Side-chain replacements in an antibody Fv designed against ribosomal protein bL12

The target is the bacterial large ribosomal subunit protein bL12: MSNEQTPVEVPDRFKALVDSIEKLSVLDLAELVKVLEAKFGVSAAAPVAMAAPAAGVVSAGDVVEEKSSFNVELAEAGPNKIAVIKAVREVTGKGLKDAKDLVDSAPKVLKEGATKQEAEEMKKKLEEAGAKVNLK

The starting design is an antibody Fv: VH: EVQLVQSGAEVKKPGASVKVSCKASGYSLTFAFIHWVRQAPGQGLEWIGYIRLFLGQTTYRRKFQGRVTMTADTSTSTVYMELSSLRSEDTAVYYCARDDLGGSPGTLAYWGQGTLVTVSS VL: DVQVTQSPSSLSASVGDRVTITCRSSQSIDEDLSGLLLSWYLHKPGKAPQLLIYEASNRASGVPDRFSGSGSGTDFTLTISSLQPEDFATYYCQQEDDNISTFGQGTKVEIK

Modelled complex:
């Protein structure tokens, strides 16, 4: 359940930063989030669905790396190709011809480095159109 | 219901800039395309470009490249179109329009009321 | 950019007449996608444009049955089967290609 309306007290140590961020346009903020995600190797995903580290040992530093960003892959277009082409256009913002080319090239990654929320929204939209979608 | 409400009329001098706002409301806006279209006196409709609210992605007609900037504020569901280096031929009614959520950016199902921008010396 | 040309540029007609307006684009779209990016609008002075037809042949919500669209490839047609007093307006077709949208020059339908 969302707590998006919960008041947030800004700690003094972050006040100047938050003030600066609040002045950014939506485009600037989105770009800043992308830069930060790339720089820190994470995504701004909701924490609830964060998988616990798998049992087992992972690469650098023997730390299981938590999946915080996803590649959204169109695995199969399903029986209604035109509906999927339109959905791909909606989620990617590409033109109809480019969206058709992506669908024709399935399996195909539609977006790299999506946040969990972005990936789930894209997956939902594509699956409503009849596609099979993998989040990798 | 879907509504697009634009800012009021503007009078500008040549060389200035104008920024027109378009506040969108209604059902889901996540993947919506907000287009800008203008009509100069005695002329037909002229498409300028669009912005997607999802990540602020923009596409502009080549004629306006370099003079137009579209931005969005998702917290208020408002998009802006700024046109710089204004000339008298930029005098027009400027419309924002929203595509149908059927995935067709060229299908302008919902229109704002229009904003008259007059450029005169 | 694709060029979109309407024919005729204007016409005079009486209430009850059948009216046909054509729209030709300078470039054809992939055959699988033909018509999906073609729409028609009605525009009256002092009002915002109104969507009539989308995807070449689908009537938008609230648009009367007398309006119909057809065509494929580069050639598309808007038909008004029986012109009504409220139909005297300027009509525009619109084609998208490569993420760029283009309107035709318009067709003014005037009362005879």

Binder residues carry the prefix H: or L: for the heavy or light chain, and target residues carry none. Numbering is sequential along each chain. All structures and effects on binding described here are computed, not measured.

The site is largely helical and centres on I82 to K100, including a loop at G93 to G95, with further residues between K111 and K125. Initially, H:F31 rests against E90 and V91, H:F33 against G93 and H:F54 against E118, while H:R52 hydrogen-bonds to the backbone of E90. L:L33, L:L36 and L:L37 gather around L96. Salt bridges join L:D30 and L:D32 to K100, L:E55 to K86, and L:E96 to R89. Each mutant is made from, and compared with, the best design so far, called the working design.

1. H:G103I leaves predicted binding about the same. The glycine in CDR-H3 only grazes K86 and E90, whereas the isoleucine forms a backbone hydrogen bond to K86. That bond brings no evident benefit, and glycine stays.

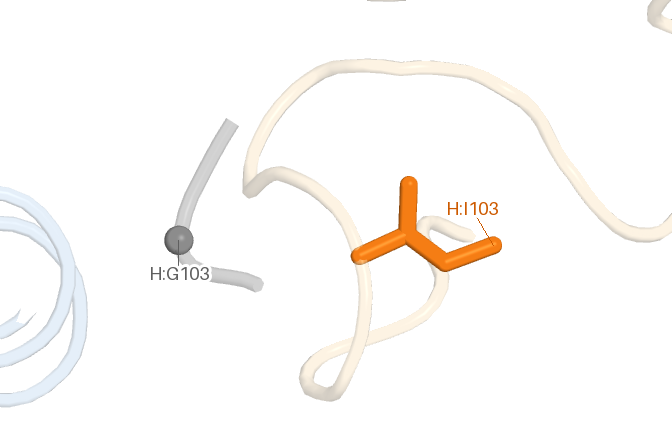
H:G103I, with the old residue in gray and the new in orange; target residues, blue in other close-ups, are too distant to be drawn. These views use one predicted model apiece and draw its polar contacts as dashes; only those that persist from model to model count as bonds in the text.

2. With H:F31Y/H:R52N/H:L55Y, predicted affinity is essentially unchanged. H:Y31 loses the phenylalanine's contact with E90 and V91, and H:N52 bonds to the backbone of G93 instead of E90. H:Y55, replacing a leucine that skims K111 and E118, lies along T92 to K94 and bonds to the T92 backbone. The binder shifts, and R89 changes salt-bridge partner from L:E96 to H:D99. Gains and losses may cancel, and none of these replacements is kept.

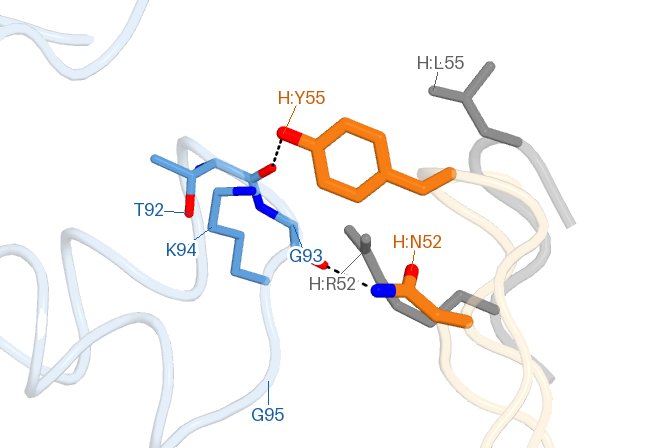
H:L55Y and H:R52N beside target residues T92, G93, K94 and G95.

3. L:D30Y makes predicted binding stronger. This CDR-L1 position gives up its salt bridge to K100 and settles against L96 and K97. Nearby, L:D32 also parts from K100 and L:L33 reaches I82, while H:D99 comes close to the like-charged E90. Covering the leucine and the lysine's hydrocarbon stem is plausibly worth more than ion pairs that compete with water. The mutant becomes the working design.

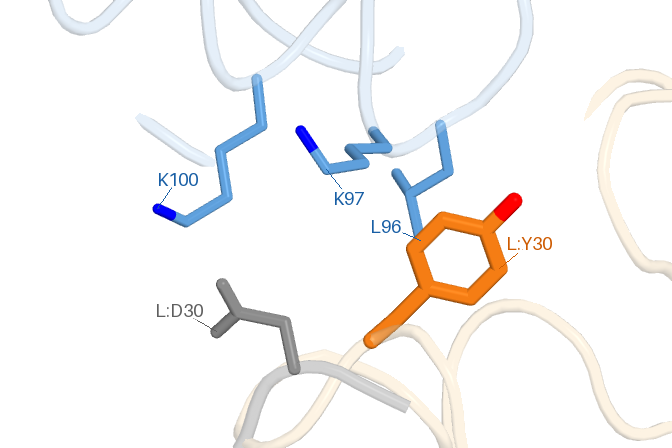
L:D30Y with target residues L96, K97 and K100.

4. After H:S104D, predicted affinity is lower. A marginal contact between this CDR-H3 residue and K86 gives way to an equally marginal one with R89, and L:L33 loses I82. The aspartate finds no salt bridge, so it may pay a desolvation cost without return. Serine is retained.

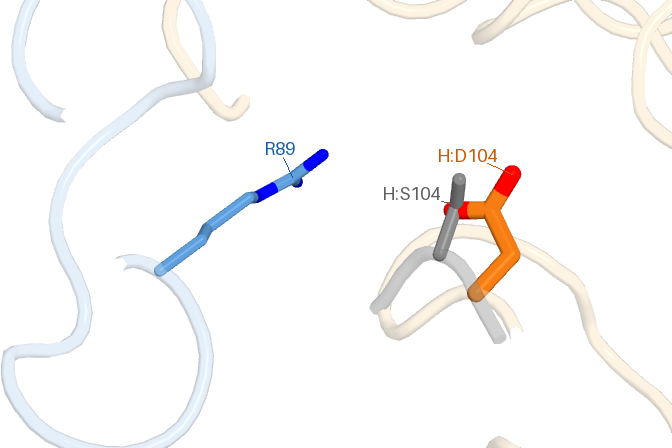
H:S104D with target residue R89.

5. H:R52N on its own gives much weaker predicted binding and is discarded. In the working design, this CDR-H2 arginine hydrogen-bonds to the backbone of E90 and V91 and lies against G93; asparagine scarcely reaches E90 or G93. The binder shifts, gaining contacts at V91 and T92 but losing those of L:L33 with I82 and L:N99 with G93. Asparagine seems too short to hold this arrangement. Its tolerance in mutant 2 may reflect the accompanying replacements or the different parent.

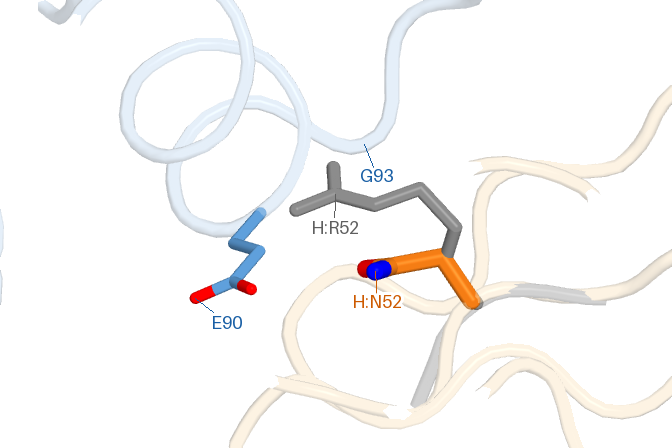
H:R52N with target residues E90 and G93.

6. Predicted affinity for L:E96G is far lower. Glycine removes the CDR-L3 carboxylate that pairs with R89, and the mutant cannot be placed reliably on the target, so its contacts are unknown. The salt bridge probably helps to seat the Fv, and the glutamate stays.

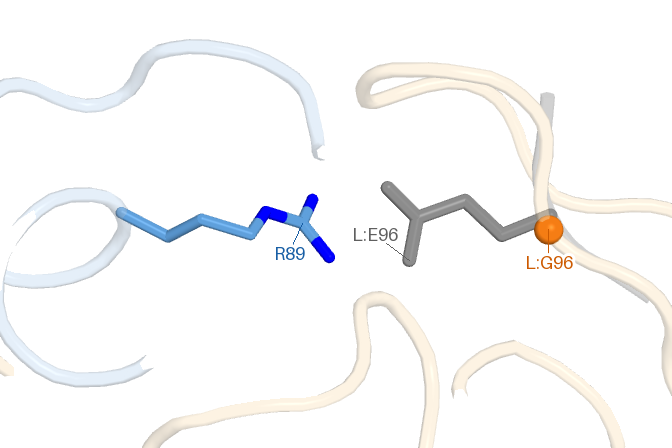
L:E96G overlaid on the working design's pose, with target residue R89.

7. H:L101P/L:I29L/L:E31R yields stronger predicted binding. The proline, like the leucine before it, only brushes E90 and K125, and neither light-chain position makes lasting contact before or after. The contacts do not explain the gain. Loop shape or overall charge could matter, but no replacement can be singled out, and all three enter the working design.

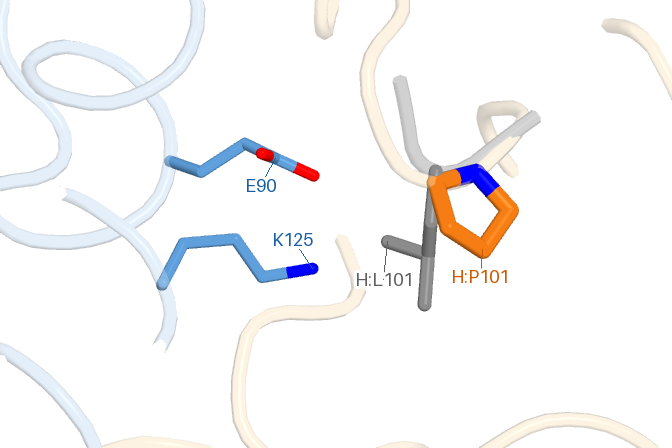
H:L101P with target residues E90 and K125.

8. H:G103I, repeated in this background, lowers predicted affinity. The backbone bond to K86 reappears, H:P101 meets R89 and E90, and H:P105 meets K86. However, H:G102 loses its backbone bond to E90 and L:Y30 leaves L96. The new contacts apparently fail to repay those displaced, so the working design keeps glycine.

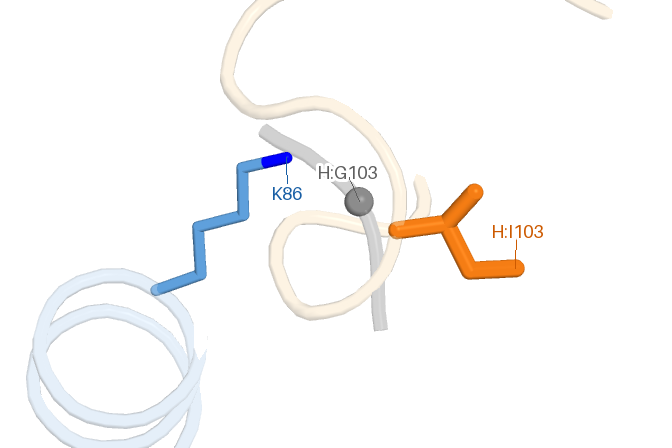
H:G103I with target residue K86.

9. With H:F31K, predicted binding is far weaker. The CDR-H1 phenylalanine now nestles among E90, V91, E121, M122 and K125, whereas the lysine mutant has no dependable bound arrangement. Although the glutamates might seem to invite a positive charge, V91, M122 and the surrounding side-chain stems probably suit a nonpolar ring better. Phenylalanine remains.

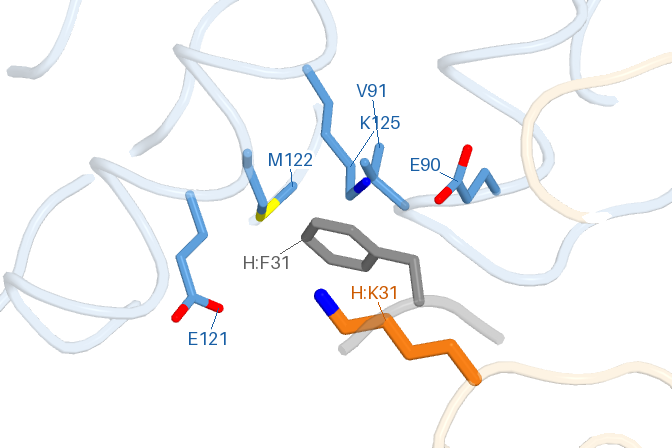
H:F31K with target residues E90, V91, E121, M122 and K125.

10. H:D100R gives higher predicted affinity and joins the working design. Both aspartate and arginine make only glancing contact with E90 from CDR-H3, so no new interaction accounts for the result. Reversing the charge near that glutamate may improve longer-range electrostatics.

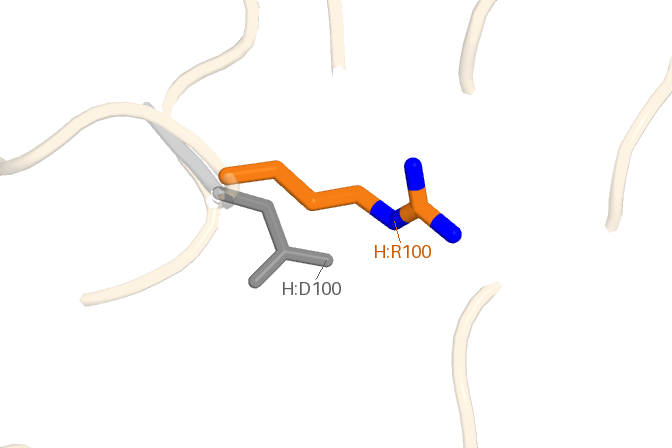
H:D100R, with no target residue near enough to be drawn.

11. H:G103I, now alongside H:R100, has little effect on predicted binding. Isoleucine stays at the fringe of K86 and E90, as glycine does. H:G102 gains a backbone bond to K86, and H:D99 is no longer close to E90. The cost of isoleucine appears to depend on the surrounding loop, but it helps in no background tested and is again left out.

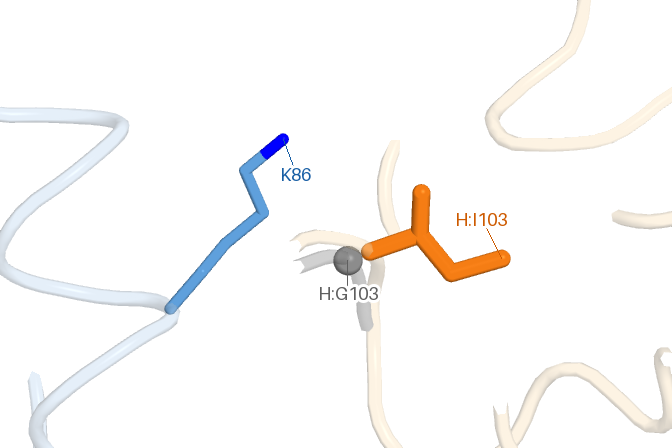
H:G103I beside target residue K86.

12. Predicted affinity holds roughly level with H:D99N. The amide removes a like-charge approach to E90 and makes no persistent contact itself, while H:S104 gains a hydrogen bond to R89. The apparent repulsion may therefore cost little, and the working design is unaltered.

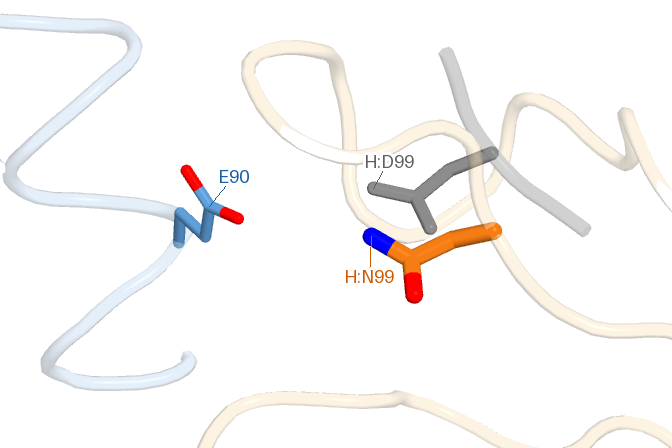
H:D99N with target residue E90.

13. H:R52Q produces no clear change in predicted binding. Glutamine keeps the bond to the E90 backbone but not the contacts with V91 and G93. H:L55 gains T92, while L:L33 loses I82 and L96. Set beside mutant 5, this suggests that a donor long enough to reach E90 matters more than positive charge. Arginine is carried forward.

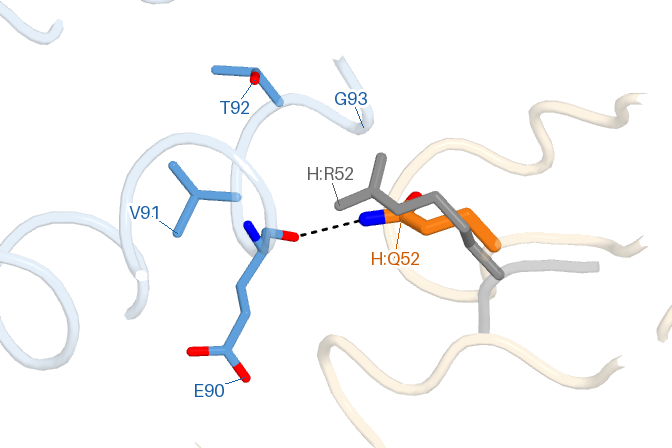
H:R52Q with target residues E90, V91, T92 and G93.

14. For L:Y30I, predicted affinity is comparable to that of the working design. Isoleucine lacks the hydrogen bond that tyrosine now makes to the K97 backbone, but it still covers L96 and K97 and adds K100. Elsewhere, H:F54 loses M122. Nonpolar bulk, aromatic or not, seems to be what this position needs. Tyrosine stays.

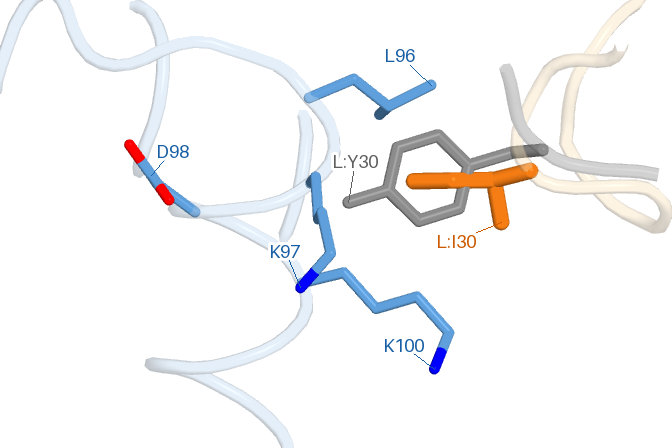
L:Y30I with target residues L96, K97, D98 and K100.

15. L:E96R makes predicted binding much weaker and is not adopted. The salt bridge to R89 becomes a meeting of positive charges. H:F33 loses G93 and H:F54 loses M122, although L:D98 gains contact with G95. Together with mutant 6, this implies that R89 needs an acidic partner.

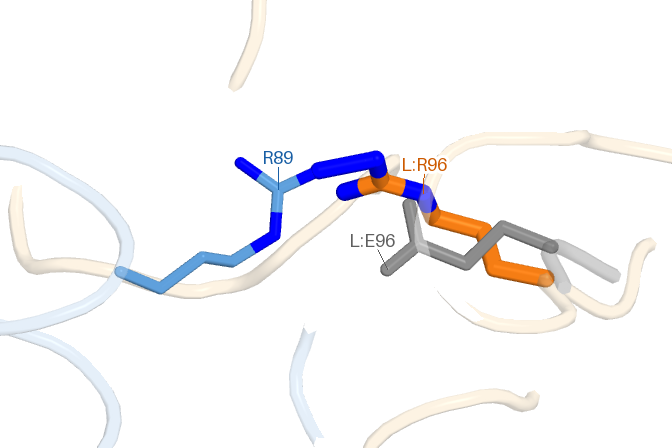
L:E96R with target residue R89.

The best design overall carries H:D100R/H:L101P/L:I29L/L:D30Y/L:E31R. Its predicted binding is much stronger than that of the starting design, and its interface is modelled with confidence.

Its sequence is: VH: EVQLVQSGAEVKKPGASVKVSCKASGYSLTFAFIHWVRQAPGQGLEWIGYIRLFLGQTTYRRKFQGRVTMTADTSTSTVYMELSSLRSEDTAVYYCARDRPGGSPGTLAYWGQGTLVTVSS VL: DVQVTQSPSSLSASVGDRVTITCRSSQSLYRDLSGLLLSWYLHKPGKAPQLLIYEASNRASGVPDRFSGSGSGTDFTLTISSLQPEDFATYYCQQEDDNISTFGQGTKVEIK

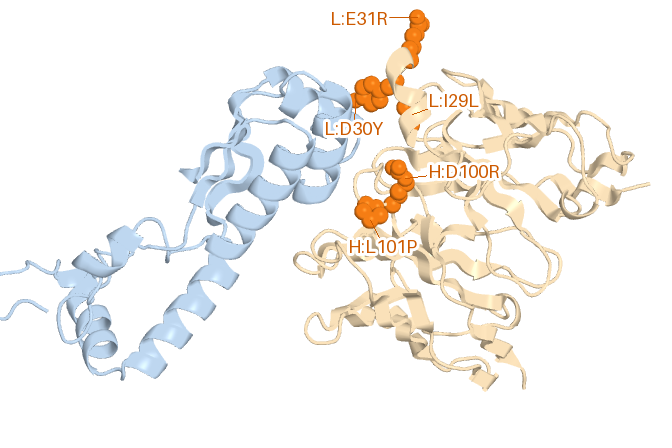
The whole final complex, with the target in pale blue, the binder in pale orange and the side chains that differ from the start as orange spheres.

Against this target, the predictions favor an interface carried by an acid at L:96 facing R89, a phenylalanine at H:31 against V91 and M122, and a long hydrogen-bond donor, arginine or glutamine, at H:52 reaching the E90 backbone. At L:30 they favor a bulky side chain, tyrosine or isoleucine, over aspartate, covering L96 and K97 beside the CDR-L1 leucines. They also prefer arginine to aspartate at H:100 and support H:L101P/L:I29L/L:E31R as a set, for reasons the contacts leave open. They argue against removing or reversing the charge at L:96, lysine at H:31, asparagine alone at H:52 and aspartate at H:104, and they offer no reason to trade the glycine at H:103 for isoleucine.